# Maturing a Nanobody Against a Metallopeptidase Family Protein

The target is a metallopeptidase family protein from bacteria, and the binder is a nanobody. Residues are numbered sequentially along each chain.

Target sequence: MVNLSQKEFDRMVHLAIRRIPEAIRKQLHNIIITVQRRPSRKLLAELDLPADEPLLGIFQGTPLTERSATVPPLYPDTIFLFQEPLEAMCANLEELQLEIEITVVHEVAHYLGMGEAELAALGYE

Starting nanobody: QVQLQESGGGLVQPGGSLRLSCAASGSRIFVWYKGWYRQPPGKQREWVATIGMHRSHNYADSVKGRFAISRDNAKNTVYLQMNDLKPEDTAVYYCNASLLFLPSWGQGTQVTVSS

Folding the sequences together gives this model.
């Protein structure tokens, strides 16, 4: 279906991020977004997922709603996007751009502790 | 934490159909990027199907053309329509939301395909 070079995929990620509403996009200064070609088998095992899982993305870090006032986070908050699973799910570049946008929005919503109603008001239901 | 409850399993003859449902409860945080999984008797859990937020989907080769995943956002429910069932589809079926939360597994729903 979709099969981009790493450079082309990275450009698609940047385009998708620009479509995100400002209220959410401004939170990305606190979050690293990185792309990997596919989830590692080690990561899948750590998550108790099958070895053939086409994981699209994952947030690693401490969501703001779960942070302790007295214990700082150990690692930078990071959204991982996995290129091959995302491409395999999409028929064309427009679908891919939208899927990436929605993935990042959901990971930011998780980071902020946003609920279903808040995301629906922004058009992401 | 979000809890997922599977339903719709049962005993069916080869060639039959079942529709599984996955309903979310607990936390009001989104249930996104749902997948269906199954654990055949004596085997490890394996991936079956994934549905994305914009109706994107993908299937394991063993079920392509026979199974269809779908979503009803108003009901916060994901479905797996299973057609042309075969004895090798016998398994406990699980759903999971793997993107926003660490995966947790429910009890699953048993599907048995037997004459």
């Amino acid at each position: 279906m979709v099969n981009l070079s790493q450079k082309e995929f990275d450009r698609m990620v940047h385009l998708a991020i620009r479509r995100i509403p400002e209220a959410i996009r401004k939170q990305l200064h606190n979050i690293i977004i990185t792309v990997q070609r596919r989830p590692s088998r080690k990561l899948l095992a750590e998550l108790d997922l099958p070895a053939d899982e086409p994981l699209l993305g994952i947030f690693q870090g401490t969501p703001l709603t779960e942070r302790s006032a007295t214990v700082p986070p150990l690692y930078p908050d990071t959204i991982f996007l996995f290129q091959e699973p995302l491409e395999a799910m999409c028929a064309n570049l427009e679908e891919l751009q939208l899927e990436i946008e929605i993935t990042v929005v959901h990971e930011v919503a998780h980071y902020l502790g946003m609920g279903e109603a808040e995301l629906a008001a922004l058009g992401y239901e | 934490q979000v809890q997922l409850q599977e339903s719709g399993g049962g005993l069916v003859q080869p060639g039959g159909s079942l529709r599984l449902s996955c309903a979310a409860s607990g936390s009001r945080i989104f249930v996104w990027y749902k997948g269906w999984y199954r654990q055949p008797p004596g085997k490890q859990r394996e991936w079956v199907a994934t549905i994305g937020m914009h109706r994107s989907h993908n299937y394991a080769d063993s079920v392509k053309g026979r199974f269809a995943i779908s979503r009803d956002n108003a009901k916060n429910t994901v479905y797996l329509q299973m057609n042309d069932l075969k004895p090798e589809d016998t398994a406990v079926y699980y759903c999971n939301a793997s993107l926003l939360f660490l995966p947790s597994w429910g009890q699953g729903t048993q599907v048995t395909v037997s004459s």

Every structure below is a model, and every verdict on binding comes from calculation, not from experiment.

## Round 1: Y33E and L102P

Round 1 pairs Y33E in CDR1 with L102P in CDR3, and the pair is computed to be unfavorable. In the starting design, the binder's Y33 rests against the target's L56, while L102 only grazes L47. The model finds no reliable placement for the variant, so its new contacts are unknown. A likely reason is that glutamate brings charge to a spot where an aromatic ring met a greasy leucine. The starting design remains the best design so far.

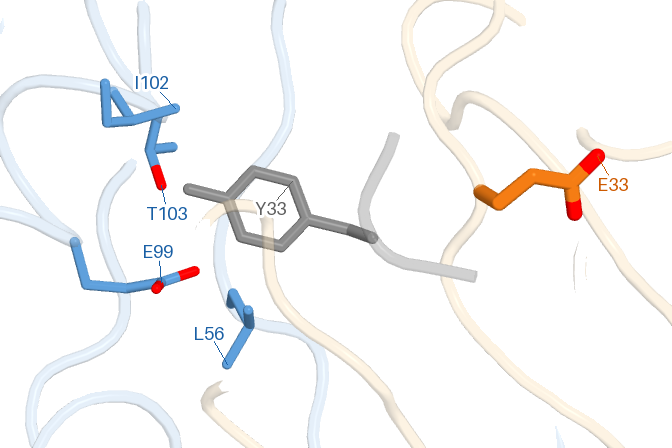
Close-up of Y33E, with the old side chain gray, the new one orange and target residues L56, E99, I102 and T103 blue. The close-ups each come from a single predicted structure, whose polar contacts are dashed; only those that persist from model to model count as bonds in the text.

## Round 2: W32N, T50W, L99N and L102I

Four substitutions arrive together here: W32N in CDR1, T50W in CDR2, and L99N and L102I in CDR3. The set is computed to be strongly unfavorable against the best design so far, which is unchanged. Before, W32 stacks against the target's H106 and hydrogen-bonds to it, T50 sits on M89, L102 skims L47, and L99 has no lasting contact. The variant yields no trustworthy pose. Asparagine probably cannot replace the broad aromatic surface of W32, though the other three may share the blame.

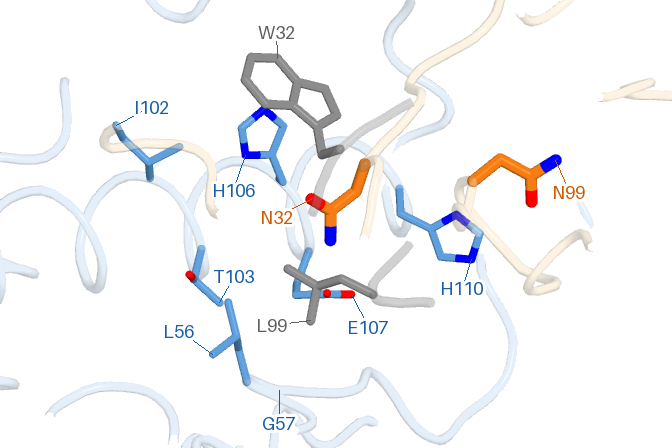
W32N and L99N laid onto the earlier design's pose, near target residues H106, E107 and H110.

## Round 3: Y33F, S56N and L100Y

Y33F in CDR1, S56N in CDR2 and L100Y in CDR3 make up this round, and together they are computed to be unfavorable. The best design so far stands. Its Y33 lies on the target's L56, S56 on M89 and L100 on E107. With no dependable pose for the variant, the contacts cannot say which substitution does the harm. Y33F keeps the ring and removes only a hydroxyl, so losing aromaticity at 33 cannot be the explanation.

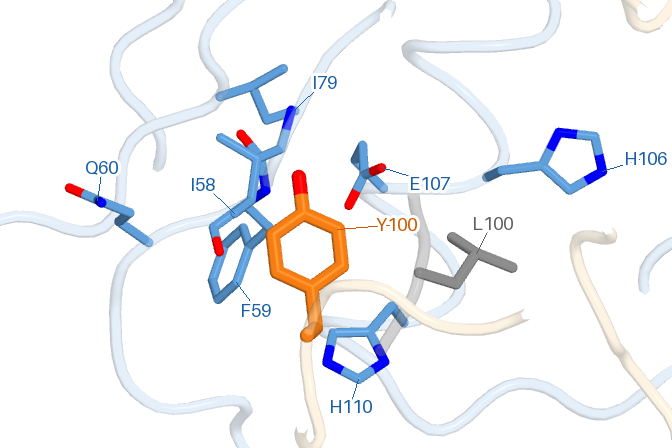
L100Y laid onto the earlier design's pose, near target residues I58, H106, E107 and H110.

## Round 4: F30W, G52R and P103S

The next set, F30W in CDR1, G52R in CDR2 and P103S in CDR3, is computed to be unfavorable, and it is not carried forward. F30 originally packs against the target's H106, E116 and L119. G52 lightly touches M89 and E99, and P103 covers L47 and L49. No firm pose emerges for the variant. One plausible cost is at 103, where small, polar serine offers less to two leucines than proline does.

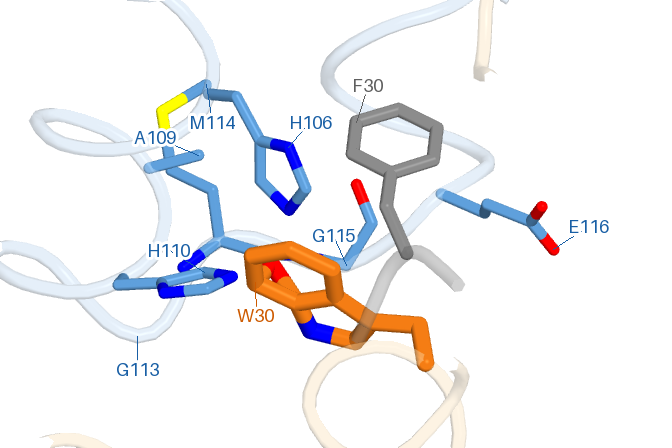
Close-up of F30W, with target residues H106, H110 and E116.

## Round 5: F30W and L99M

F30W returns, now beside L99M in CDR3, and the computed result is neutral: about level with the best design so far, which is kept. This time the model is readable. W30 leaves the target's H106, E116 and L119 and packs on H110 instead. M99 gains a contact with E107 where L99 had nothing steady, but the binder's F101 loses its hold on H110. The gains and losses appear roughly to cancel.

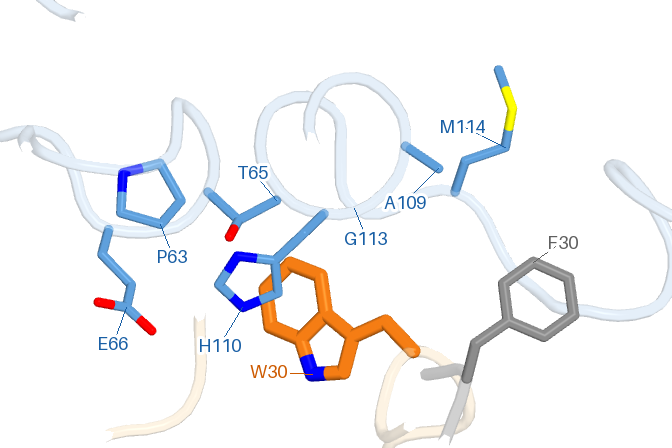
Close-up of F30W, with target residues A109, H110 and M114.

## Round 6: F30Y, W32L, M53Q and F101T

F30Y and W32L in CDR1, M53Q in CDR2 and F101T in CDR3 are, as a group, computed to be neutral, so the best design so far does not change. Y30 moves to the target's H110. L32 still packs on H106 but lacks the hydrogen bond W32 made there. Q53 keeps its predecessor's contacts with I102 and H106, while T101 merely brushes H110, where F101 packed. Leucine and glutamine are perhaps large enough to preserve much of the original packing.

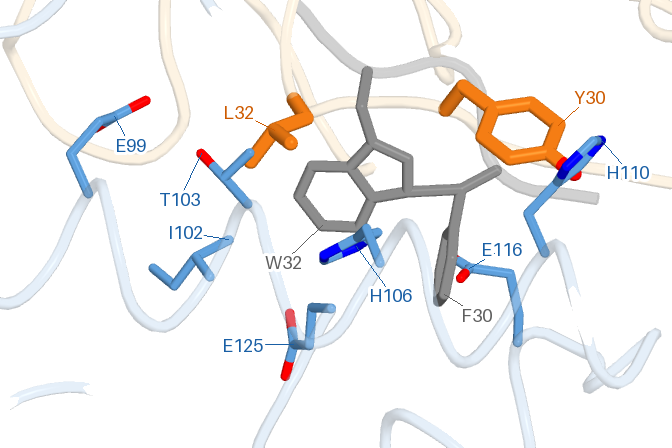
Close-up of W32L and F30Y, with target residues I102, H106, H110 and E116.

## Round 7: I29T, G52S, H57R and P103Q

This round joins I29T in CDR1, G52S and H57R in CDR2, and P103Q in CDR3. The combination is computed to be strongly unfavorable, leaving the best design so far in place. In that design, I29 has no steady contact, G52 and H57 touch the target only lightly around M89, and P103 packs on L47 and L49. The variant's pose is not reliable. Polar glutamine is probably a poor match for the two leucines, but no single substitution can be held responsible.

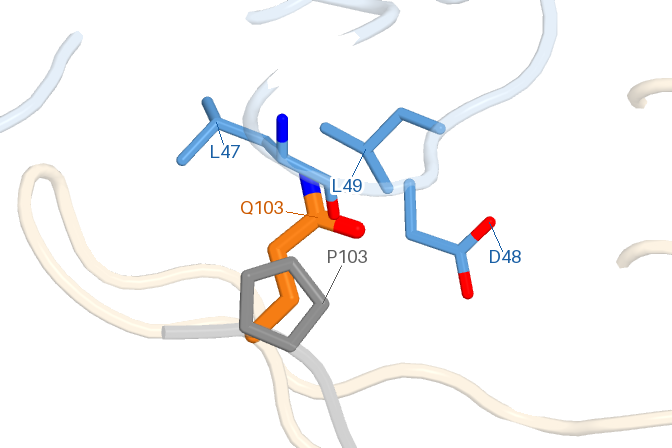
P103Q laid onto the earlier design's pose, near target residues L47, D48 and L49.

## Round 8: R28N, G52S and F101S

With R28N in CDR1, G52S in CDR2 and F101S in CDR3, the set is computed to be favorable and becomes the best design so far. S52 now hydrogen-bonds to the target's E99, which G52 only touched. S101 gives up F101's packing on H110, and position 28 has no steady contact before or after. Nearby, W32 reaches I102, while M53 trades I102 and H106 for E125, and N73 loses its hydrogen bond to the backbone of E125. The new polar contact with E99 may help, since glycine has no side chain to offer one.

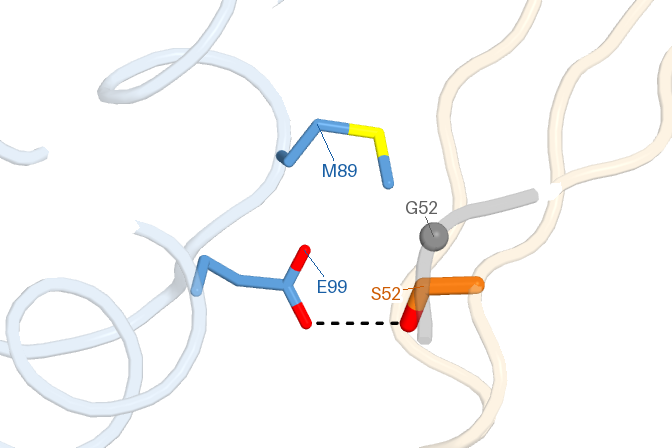
Close-up of G52S, with target residues M89 and E99.

## Round 9: L100E and L102V

Both substitutions fall in CDR3, and L100E with L102V is computed to be favorable, giving a new best design so far. L100 packed on the target's E107; E100 packs on H110 instead. V102 lightly touches L47 and D48, where L102 had nothing steady. In CDR2, M53 regains I102 and H54 gains packing and a hydrogen bond at E99. Moving a glutamate's neighbor from acidic E107 to H110 plausibly avoids a clash of like charges, though the two substitutions are not separated.

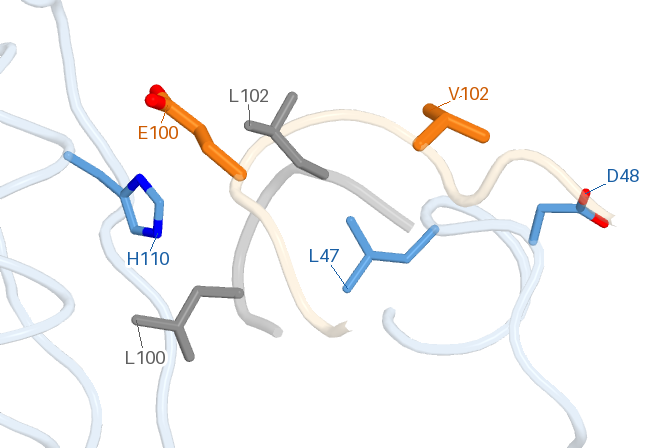
L100E and L102V, with the old binder laid onto the new pose, near target residues L47, D48 and H110.

## Round 10: I29P, Y33N, I51S and V102L

I29P and Y33N in CDR1, I51S in CDR2 and V102L in CDR3 are together computed to be unfavorable. The best design so far holds. There, Y33 packs on the target's L56 and H106 and hydrogen-bonds to E99 and T103; N33 only skims L56. W32 also loses I102, V105 and L119. New contacts do appear: L102 and P103 on L47, M53 on H106, and S56 hydrogen-bonded to E99. They seem not to repay the loss of a large aromatic side chain at 33.

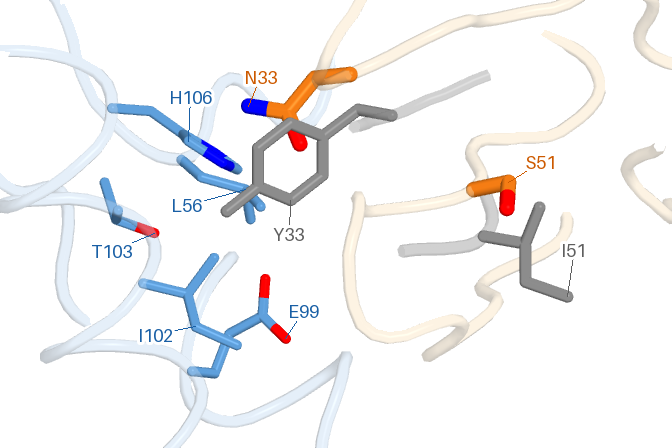
Close-up of Y33N and I51S, with target residues L56, E99, T103 and H106.

## Round 11: V31F and H54L

V31F in CDR1 and H54L in CDR2 form a pair computed to be strongly unfavorable, and neither is kept. V31 has no steady contact in the best design so far, while H54 packs on the target's L98, E99 and I102 and hydrogen-bonds to E99. The variant has no credible pose. Leucine cannot make that side-chain hydrogen bond, which may contribute, but the contacts do not account for so large a drop.

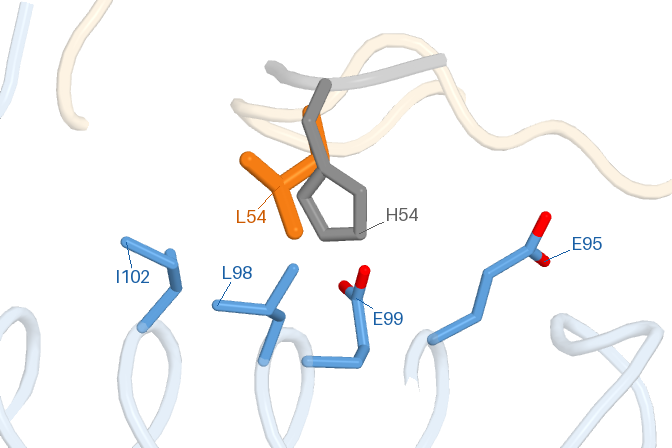
Close-up of H54L, with target residues E95, L98, E99 and I102.

## Round 12: F30W, T50A and L99F

F30W in CDR1, T50A in CDR2 and L99F in CDR3 are computed to be unfavorable as a set, so the best design so far is retained. W30 keeps F30's contact with the target's E116. A50 only grazes P54 and M89, where T50 packed on M89, and F99 loses a faint touch on H110. The whole pose shifts: W32 drops I102, V105 and Y124, while M53 gains H106. Alanine's smaller size probably weakens the contact at M89.

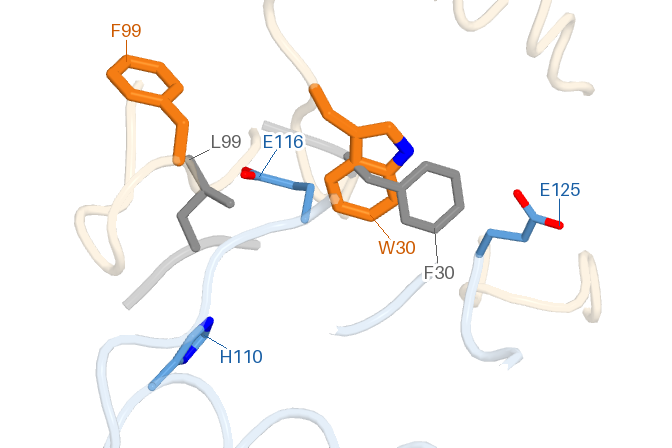
Close-up of F30W and L99F, with target residues H110, E116 and E125.

## Round 13: V31F and S98K

V31F, in CDR1, comes back alongside S98K in CDR3, and this pairing is computed to be favorable. It becomes the best design so far. S98 barely met the target's H106; K98 packs on L55 and H106, hydrogen-bonds to the backbone of G57 and forms a salt bridge with E107. F31 makes no steady contact. Elsewhere, I29 gains H106 and L119, N28's backbone hydrogen-bonds to E116, and M53 loses Y124. Opposite charges at K98 and E107 are the likeliest source of the gain.

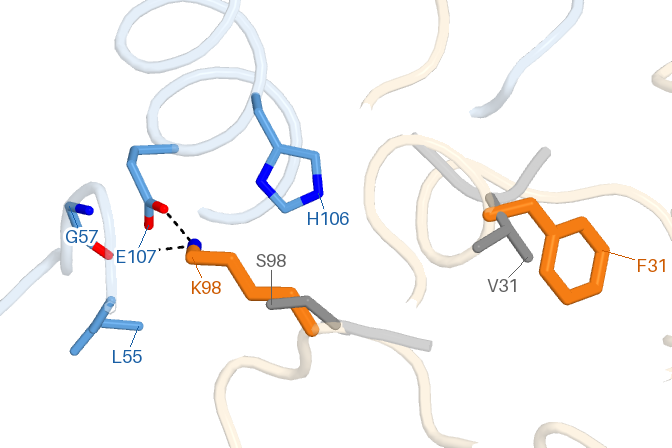
Close-up of S98K and V31F, with target residues L55, G57, H106 and E107.

## Round 14: H54Y and H57A

Two CDR2 histidines change, H54Y and H57A, and the result is computed to be unfavorable; the best design so far survives. Y54 keeps H54's packing on the target's L98 and I102, and A57 retains a light touch on M89 but not on A88. In CDR1, N28 loses its backbone hydrogen bond to E116 and I29 loses H106 and L119, although F30 gains L119 and M53 gains Y124. The direct contacts hardly change, so they do not clearly explain the decline.

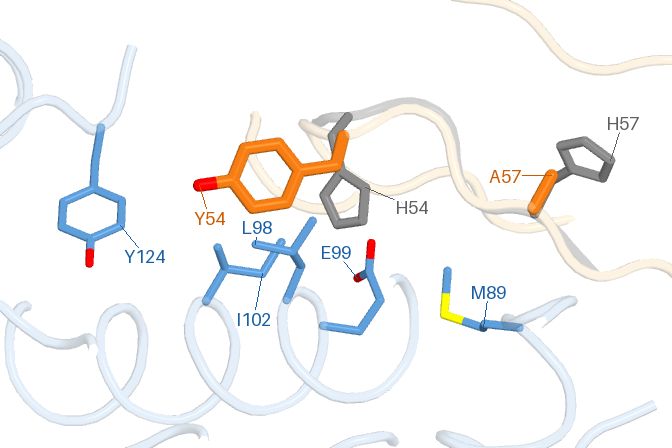
Close-up of H54Y and H57A, with target residues M89, L98 and I102.

## Round 15: S52L and V102I

S52L in CDR2 plus V102I in CDR3 is computed to be strongly unfavorable against the best design so far, which stays. L52 packs on the target's H106 but gives up S52's hydrogen bond to E99, and I102 loses V102's contact with D48. The pose moves. F30 gains E116 and L119, and F31's backbone hydrogen-bonds to H106, yet the N28 and I29 contacts disappear. Leucine's inability to hydrogen-bond with E99 is a reasonable partial explanation.

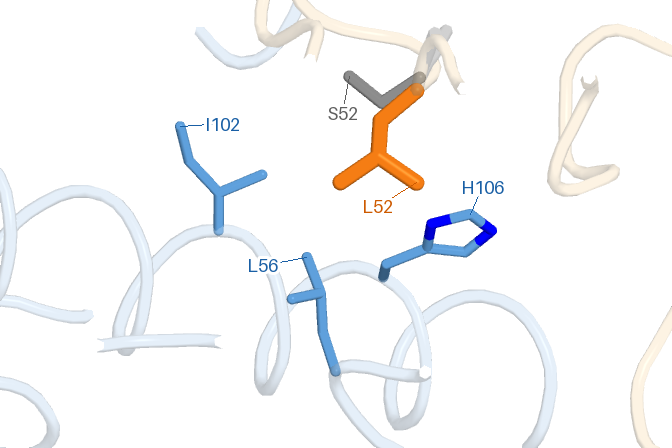
S52L, with the old binder laid onto the new pose, near target residues L56, I102 and H106.

## Round 16: W32Y, H54L, N58L and P103F

This set spans all three loops: W32Y in CDR1, H54L and N58L in CDR2, and P103F in CDR3. It is computed to be favorable and is the new best design so far. Y32 keeps only H106 of W32's five target neighbors. L54 holds L98 and I102 and adds E99, and L58 extends from A88 to P54 and M89. F103 exchanges D48 for L47, L49, L55 and I58. The pose shifts, costing the N28 and I29 contacts but returning M53 to H106. Larger hydrophobic side chains at 58 and 103 probably suit these greasy surfaces.

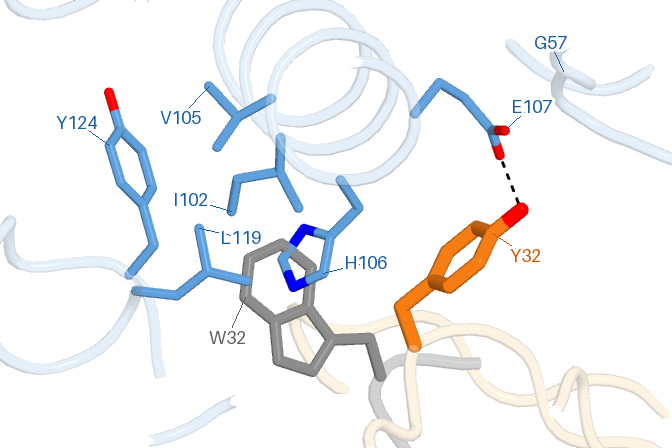
Close-up of W32Y, with target residues I102, V105, H106, L119 and Y124.

## Round 17: S52R, S56R, N96F and F103K

S52R and S56R in CDR2 join N96F and F103K in CDR3, a group computed to be strongly unfavorable. The best design so far is untouched. In it, S52 and S56 pack on the target's M89, S52 also hydrogen-bonds to E99, N96 brushes L49, and F103 covers L47, L49, L55 and I58. No reliable pose is found for the variant. Placing a charged lysine where F103 meets a hydrophobic patch is one probable cost among several.

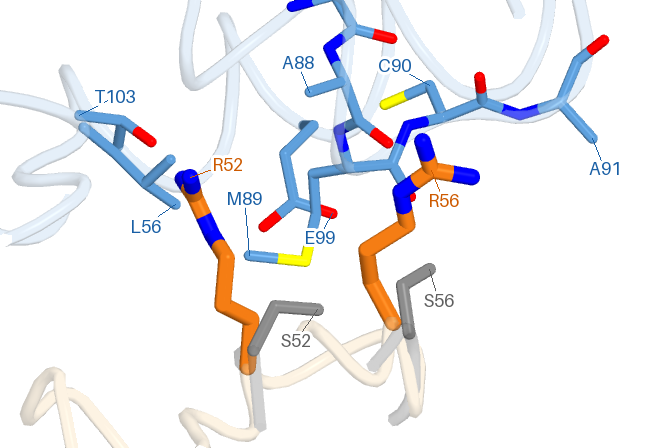
S52R and S56R laid onto the earlier design's pose, near target residues A88, M89 and E99.

## Round 18: F31N and L58Q

F31N in CDR1 and L58Q in CDR2 are together computed to be strongly unfavorable, and the best design so far remains. Q58 still packs on the target's P54 and A88 but loses M89. N31 lacks F31's faint touch on E116, and the binder's W105 loses its hydrogen bond to the backbone of D48. Polar glutamine probably suits this hydrophobic surface less well than leucine, but the visible losses look small beside the size of the drop.

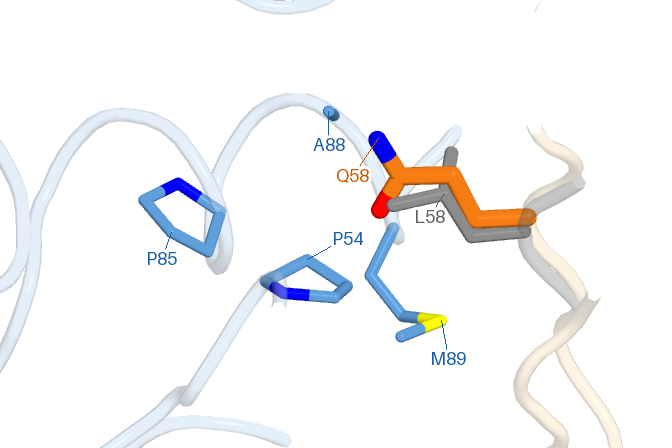
Close-up of L58Q, with target residues P54, P85, A88 and M89.

## Round 19: Y33S and N96D

Y33S in CDR1 with N96D in CDR3 is computed to be strongly unfavorable, so neither is adopted. Y33 hydrogen-bonds to the target's E53 in the best design so far, whereas S33 has no steady contact. D96 loses N96's light touch on L49, and F103 no longer packs on L47. Serine is probably too small to fill tyrosine's role, though the pair leaves the two effects entangled.

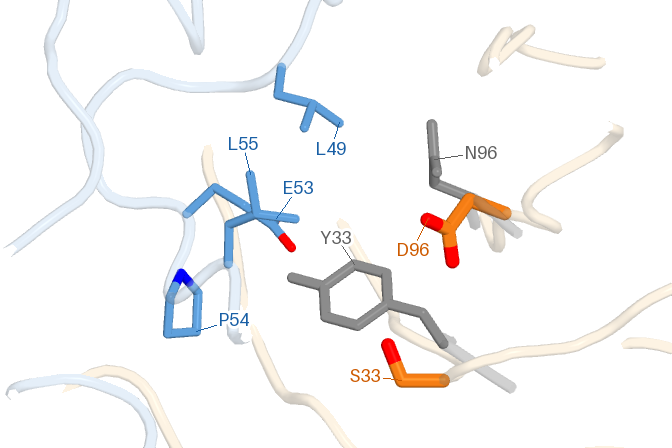
Close-up of Y33S and N96D, with target residues L49, E53, P54 and L55.

## The final design

The overall best is the design from round 16, computed to be strongly favorable relative to the start, with a confidently modelled interface.

Final nanobody: QVQLQESGGGLVQPGGSLRLSCAASGSNIFFYYKGWYRQPPGKQREWVATISMLRSHLYADSVKGRFAISRDNAKNTVYLQMNDLKPEDTAVYYCNAKLESVFSWGQGTQVTVSS

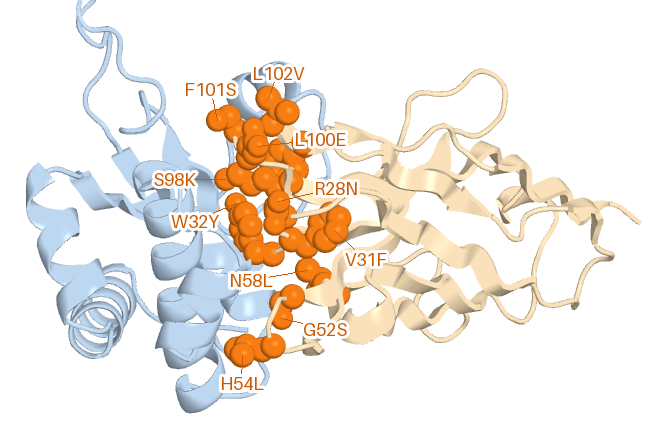
The whole final complex, with the target pale blue, the binder pale orange and the side chains that differ from the start shown as orange spheres.

## What this target wants from a binder

The predictions favor a hydrophobic side chain at binder position 103, where phenylalanine covers the target's L47, L49, L55 and I58. Serine, glutamine and lysine there all belong to unfavorable sets. Leucine at 58 follows the same logic against P54, A88 and M89, and glutamine is a doubtful replacement.

Charge works best when it is placed precisely. Lysine at 98 can pair with the target's E107, and glutamate at 100 is tolerated beside H110. Arginine at 52 or 56, however, appears only in unfavorable sets, despite E99 nearby. Small serines look safer at both positions, with S52 hydrogen-bonding to E99.

In CDR1, tyrosine at 33 is best left alone: glutamate, phenylalanine, asparagine and serine all appear in sets that score worse. Position 32 favors a side chain that packs on H106. Tyrosine sits in the final design, leucine is part of a neutral set, and asparagine is part of a strongly unfavorable one. Tryptophan at 30 never brings a gain. Threonine at 50 is worth keeping against M89, since neither tryptophan nor alanine improves its set.

Some lessons depend on context. H54L and V31F fail together, yet each later belongs to a favorable set, so neither is good or bad by itself. Because every round combines substitutions, these preferences remain predictions about positions, not proven effects of single residues.